Nanobody variants against pyridoxamine 5'-phosphate oxidase

Target, pyridoxamine 5'-phosphate oxidase: MKKLDTTKLTDEQIEFFNSHLPYMATVNANGVPQVGPKASLKAIDASTIQYLEKTKSTAYANLKNGSVAAIVVADVPTHKAFRVLGHAEIHEGDDYAKKIVSGTDTPEAFVVNIKIEEIDA

Starting nanobody, numbered sequentially rather than by an antibody scheme: EVQLVESGGGLVQPGRSLTLSCAASGFSVSDYYMGWYRQAPGKQRELVAAISTGGTRIADSVKGRFTISRDNAKNSIYLQMNSLRPEDTALYYCAAVGDDSIFPYWGQGTQVTVSS

All structures and binding outcomes here were predicted by computation, and none was measured.

1. D31Y/T56D left predicted binding about level with the starting design, which remained the reference. In CDR1, D31 had formed a salt bridge with target K54, whereas tyrosine lay against target L52, K54 and D105 and hydrogen-bonded to D105. Binder position 56 in CDR2 only grazed target S19 either way, and binder R57 stopped resting on S19. The gains and losses may have offset each other.

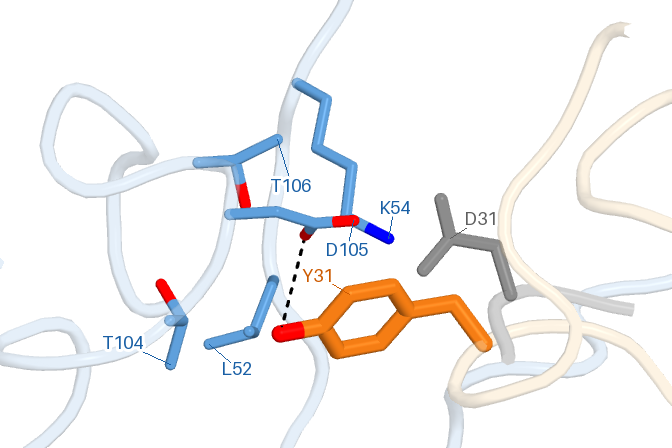
D31Y near target L52, K54 and D105, with the old side chain in gray, the new one in orange and target residues in blue. Here and below, any dashes link polar atoms that lie close in one sampled model; the text counts only contacts that most of the models share.

2. S28N made no real difference to the calculation and was not kept. This CDR1 serine had been just within reach of target D105, and asparagine found no stable partner, so there was probably little to lose.

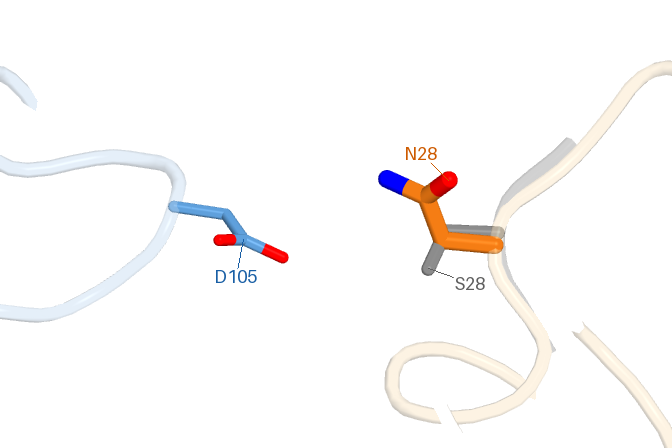
S28N shown with target D105.

3. S52A/S101Q was predicted to bind far more tightly and became the reference. In CDR2, S52 had hydrogen-bonded to the backbone of target N18, while alanine sat against neighboring S19 in the same helix. Binder position 101 in CDR3 skimmed target P37 before and after. A methyl group may suit this spot because it avoids the cost of stripping water from a hydroxyl, but the gain cannot be assigned to either edit alone.

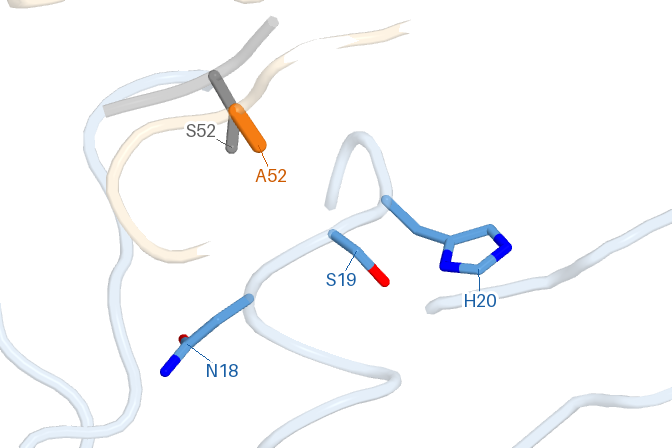
S52A beside target N18, S19 and H20.

4. Q101V underperformed in silico, so glutamine stayed. Both side chains made only glancing contact with target P37, and the contacts do not explain the drop. A polar residue may simply be more comfortable at this edge of the interface.

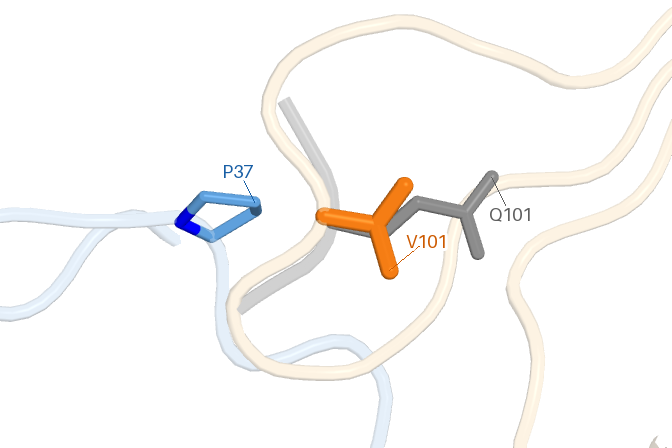
Q101V shown with target P37.

5. Y32L/A52N was strongly disfavored by the calculation. Binder position 32 in CDR1 stayed at the fringe of target A39. N52 recovered the hydrogen bond to the target N18 backbone but gave up the packing against S19, and binder G54 lost its own backbone bond to N18. Asparagine may have fitted poorly against the helix, although removing the aromatic ring at 32 could also have mattered.

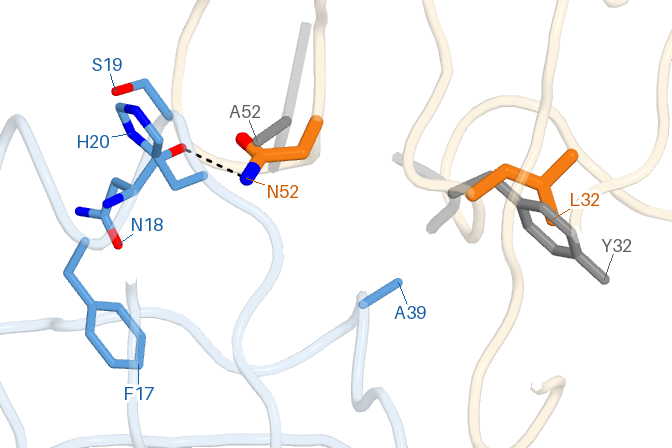
A52N and Y32L with target N18, S19, H20 and A39.

6. G54D gave a poorer predicted binder. The new CDR2 aspartate preserved the backbone hydrogen bond to target N18 and added both packing and a salt bridge with target K42, so the contacts alone would have suggested a gain. Perhaps the loop needed glycine's backbone freedom, or the ion pair did not repay the cost of desolvating its charges.

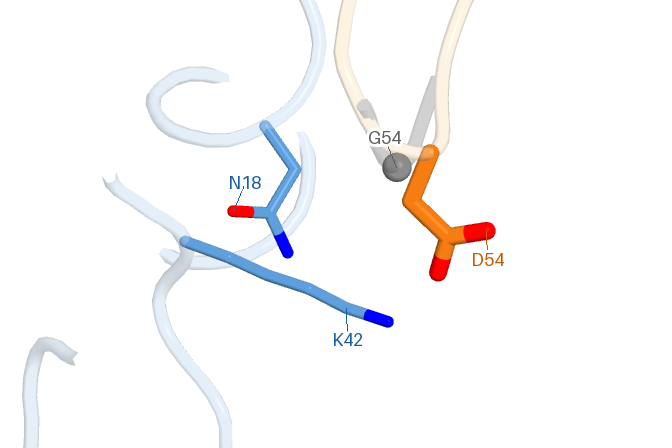
G54D with target N18 and K42.

7. With D31T, predicted binding stayed about the same and the reference was unchanged. Aspartate had paired with target K54 but also sat near the like charge of target D105. Threonine hydrogen-bonded to K54 instead, and binder S30 gained a hydrogen bond to D105. Relief of the repulsion plausibly made up for the lost salt bridge.

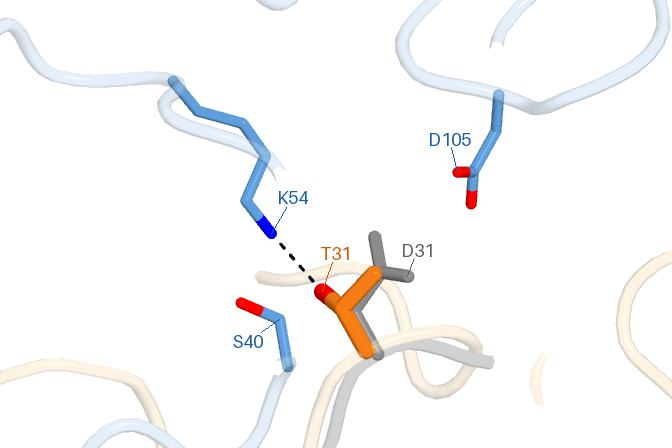
D31T among target S40, K54 and D105.

8. The calculation neither favored nor disfavored D31Y/A52T, and the pair was not carried forward. Y31 exchanged the salt bridge to target K54 for contact with target S40 and L52. T52 hydrogen-bonded to the target N18 backbone while nestling against N18 and S19. Binder R57 gained a bond to the S19 backbone, and binder G54 lost its bond to N18. Unlike serine and asparagine, threonine shared alanine's packing against S19, which may be why it was tolerated.

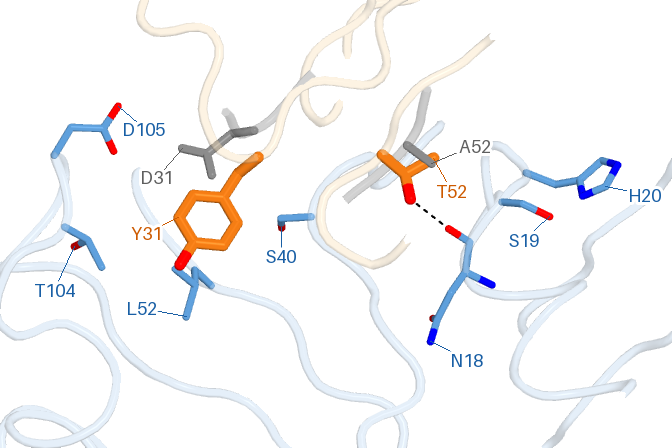
D31Y and A52T with target N18, S19, S40 and L52.

9. V97Y was predicted to bind more weakly. The CDR3 valine had rested on both L21 and P37 of the target, whereas tyrosine kept only L21. This nonpolar patch seems to suit a compact, branched side chain better than a long aromatic one.

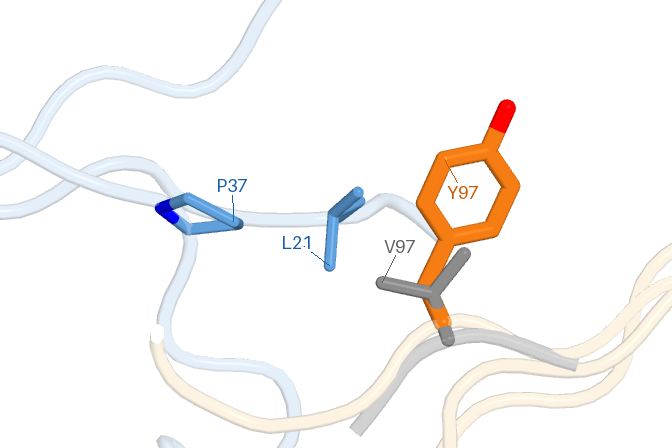
V97Y beside target L21 and P37.

10. T53V outperformed the reference in silico and replaced it. The CDR2 threonine had leaned on target S40, and valine extended that contact to target K42. Binder R57 gained a hydrogen bond to the target S19 backbone, while binder G54 lost its bond to target N18. Valine has nearly threonine's shape, with a methyl in place of the hydroxyl, so better nonpolar packing is a reasonable explanation.

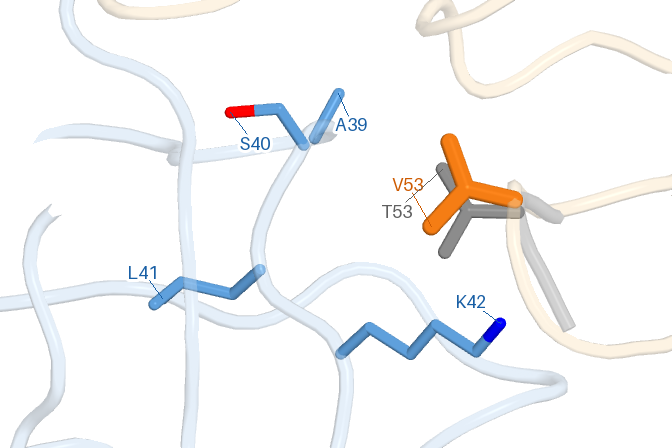
T53V alongside target A39, S40, L41 and K42.

11. D31W/G54Y was disfavored by the calculation. W31 traded the salt bridge with target K54 for contact with target L52 and a hydrogen bond to target D105. Y54 settled against target K42, which glycine had hardly reached. Meanwhile binder V53 lost its hold on target S40 and K42, and binder R57 lost its bond to target S19. The tyrosine may have displaced its useful neighbor, though the tryptophan could share the blame.

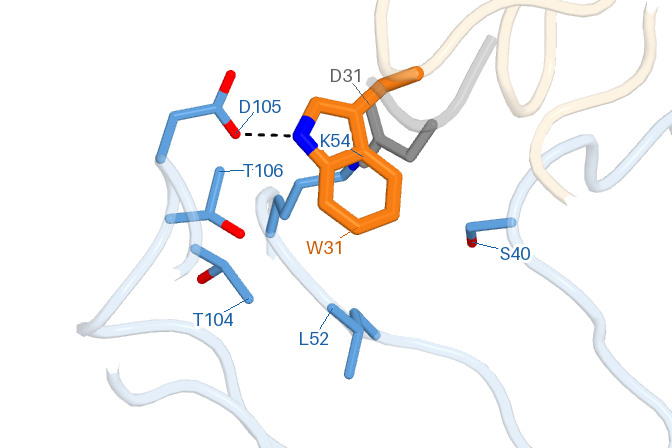
D31W with target L52, K54 and D105.

12. Y33L/D99E produced a far poorer predicted binder. In CDR1, leucine still met target H20 and L21, as tyrosine had. In CDR3, D99 had lain against target K38 and hydrogen-bonded to the backbone of target A39 and S40 and to the S40 side chain. Glutamate replaced all this with a salt bridge to K38, while binder D100 lost its own. Binder G54 and G98 gained backbone bonds, and S28 and R57 each lost a hydrogen bond. The extra methylene probably pushed the carboxylate out of position, though Y33L may have contributed.

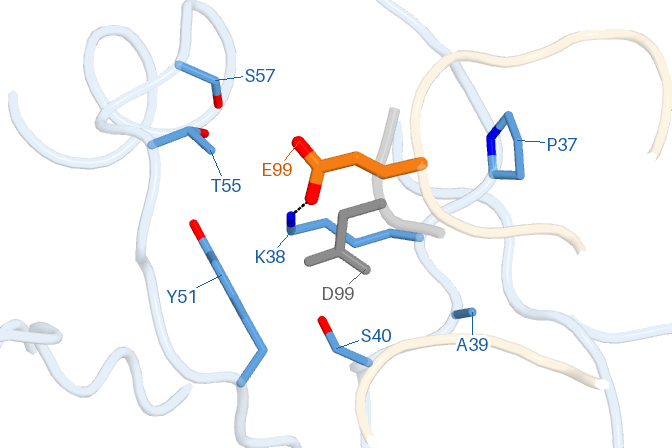
D99E near target P37, K38, A39 and S40.

13. R57H/Q101T performed about like the reference in silico and was not adopted. In CDR2, histidine retained arginine's bond to the target S19 backbone and its packing against target H20, but lost the hydrogen bond to H20 and the salt bridge to target D75. T101 remained marginal to target P37. Binder G54 regained its bond to target N18, and binder S28 lost one to target D105. The D75 salt bridge appeared dispensable, at least in this combination.

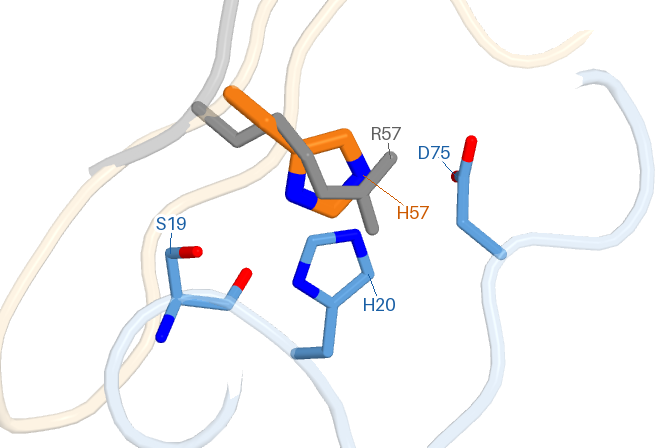
R57H with target S19, H20 and D75.

14. S30R/G98I was predicted to bind much more weakly. In CDR1, S30 had hydrogen-bonded to target D105, whereas arginine merely brushed target G103 and T104. In CDR3, G98 had lightly touched target P37 and A39, and isoleucine reached only P37. Binder Y32 and G54 gained contacts, but R57 lost its bond to target S19. Either the missing serine bond or new bulk beside binder D99 could account for the fall.

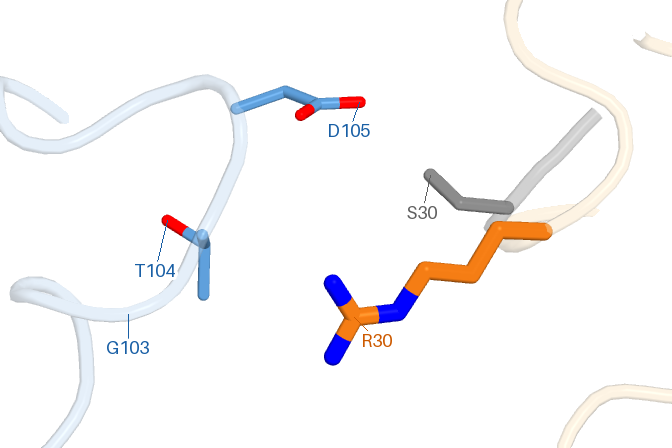
S30R near target G103, T104 and D105.

15. T56D/D99V underperformed by a wide margin in silico. Binder position 56 again stayed peripheral to target S19. V99, whose side chain cannot hydrogen-bond, lost the links to target A39 and S40 and only skirted P37 and K38. The surrounding contacts shifted as in step 12, including loss of the salt bridge from binder D100 to target K38. Since T56D had been part of a neutral pair in step 1, D99V is the likelier cause.

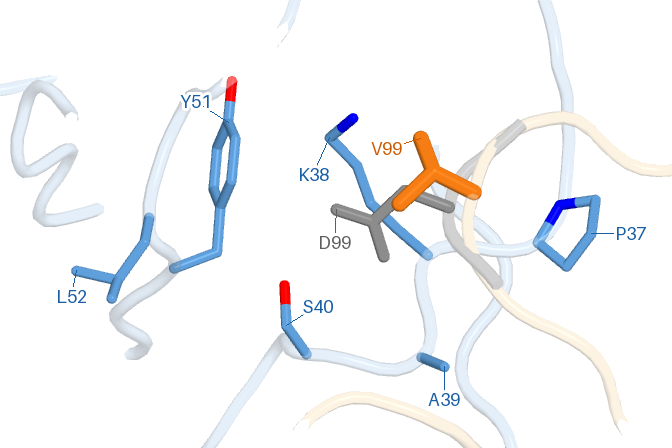
D99V with target P37, K38, A39 and S40.

16. The calculation heavily disfavored Y33L/D99W. In the reference, Y33 had covered target H20 and L21, and D99 had gripped the target loop from K38 to S40. The variant could not be placed reliably on the target, so its contacts offer no explanation. The outcome was consistent with the earlier replacements of D99, without separating the two edits.

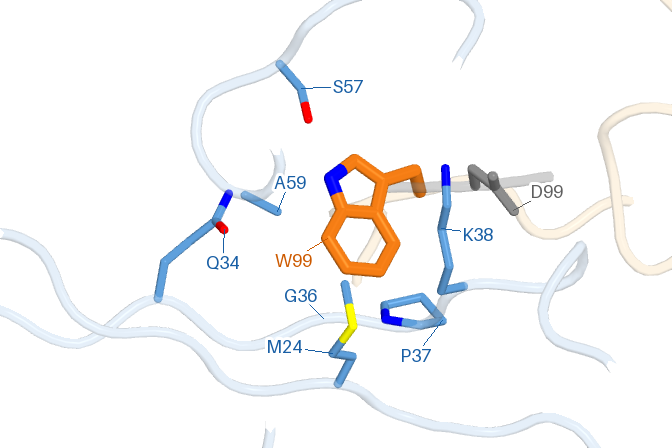
D99W drawn with target G36, P37, K38 and S57.

17. G54E/D99Y was a much poorer predicted binder than the reference. E54 lay against target K42 and formed a salt bridge with it. Y99 contacted target S40, L52 and K54 and bonded to the L52 backbone, abandoning aspartate's hydrogen bonds to A39 and S40. Binder R57 also lost its hydrogen bonds to target S19 and H20. The new contacts apparently could not replace the old ones, and step 6 suggests that an acid at 54 carried its own cost.

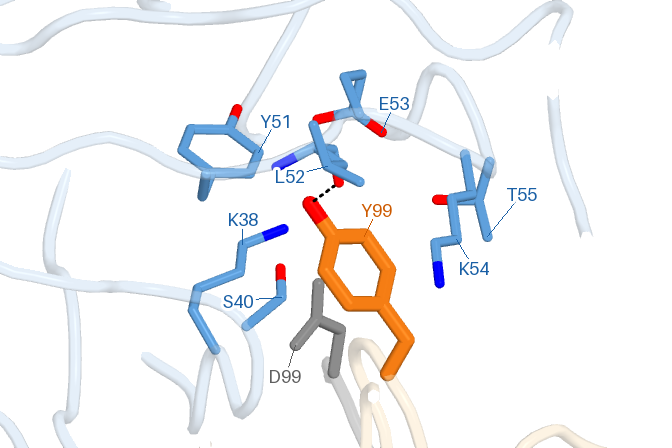
D99Y among target K38, S40, L52 and K54.

18. V29I/F103E was favored by the calculation and became the reference. Neither binder position 29 in CDR1 nor 103 in CDR3 made lasting contact with the target, before or after. The only addition at the interface was binder D31 settling against target S40. An indirect effect on loop shape is possible, but the contacts do not establish the cause or which edit was responsible.

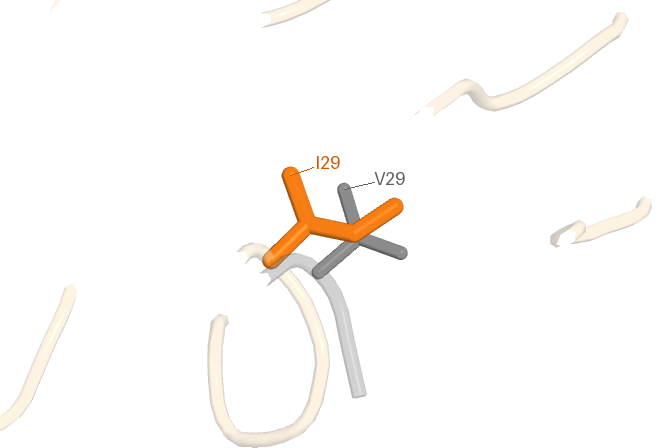
V29I, with no target residue close enough to be drawn.

The best design overall carried V29I/S52A/T53V/S101Q/F103E. It was predicted to bind far more tightly than the start, and its interface was modelled with confidence.

Final sequence: EVQLVESGGGLVQPGRSLTLSCAASGFSISDYYMGWYRQAPGKQRELVAAIAVGGTRIADSVKGRFTISRDNAKNSIYLQMNSLRPEDTALYYCAAVGDDQIEPYWGQGTQVTVSS

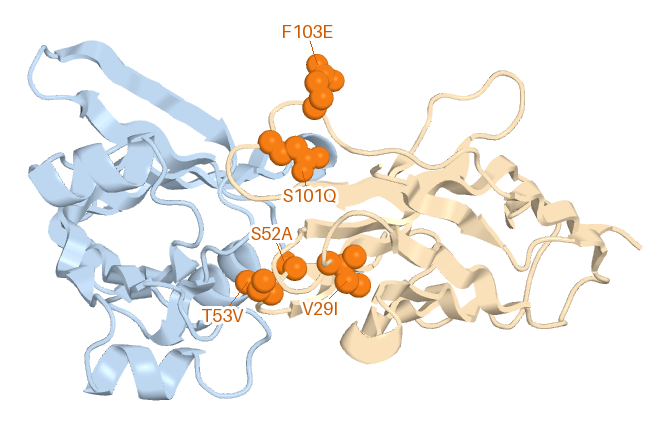
The whole final complex, with the target in pale blue, the binder in pale orange and the side chains that differ from the start as orange spheres.

Against this target, the predictions favored a CDR3 closely matched to the target loop from P37 to S40. Binder D99 supplied a short carboxylate for target A39 and S40, and every variant that replaced it fared far worse, although each carried a second edit. Binder D100 added a backbone bond to target P37 and a salt bridge to K38, while compact, nonpolar V97 spanned target L21 and P37.

In CDR2, the preference was for small residues: alanine or possibly threonine at 52 against target S19, valine at 53 against target S40 and K42, and glycine at 54. Binder G55 bonded to the target N18 backbone. Binder R57 engaged target S19, H20 and D75, though histidine was tolerated there in one pair.

In CDR1, the favored design kept Y33 over target H20 and L21, serines at 28 and 30 bonded to target D105, and D31 paired with target K54. Binder positions 28 and 31 accepted some substitution. Outside the main contacts, the predictions leaned toward a polar residue at binder position 101 and toward I29 and E103 together.

The changes to avoid, by these predictions, were replacing binder D99, putting tyrosine at 97 or valine at 101, and adding charge or bulk at 54. The pairs Y32L/A52N and S30R/G98I were also costly. An added salt bridge or a larger side chain was no guarantee of tighter predicted binding, and a close fit of small side chains appeared to matter more.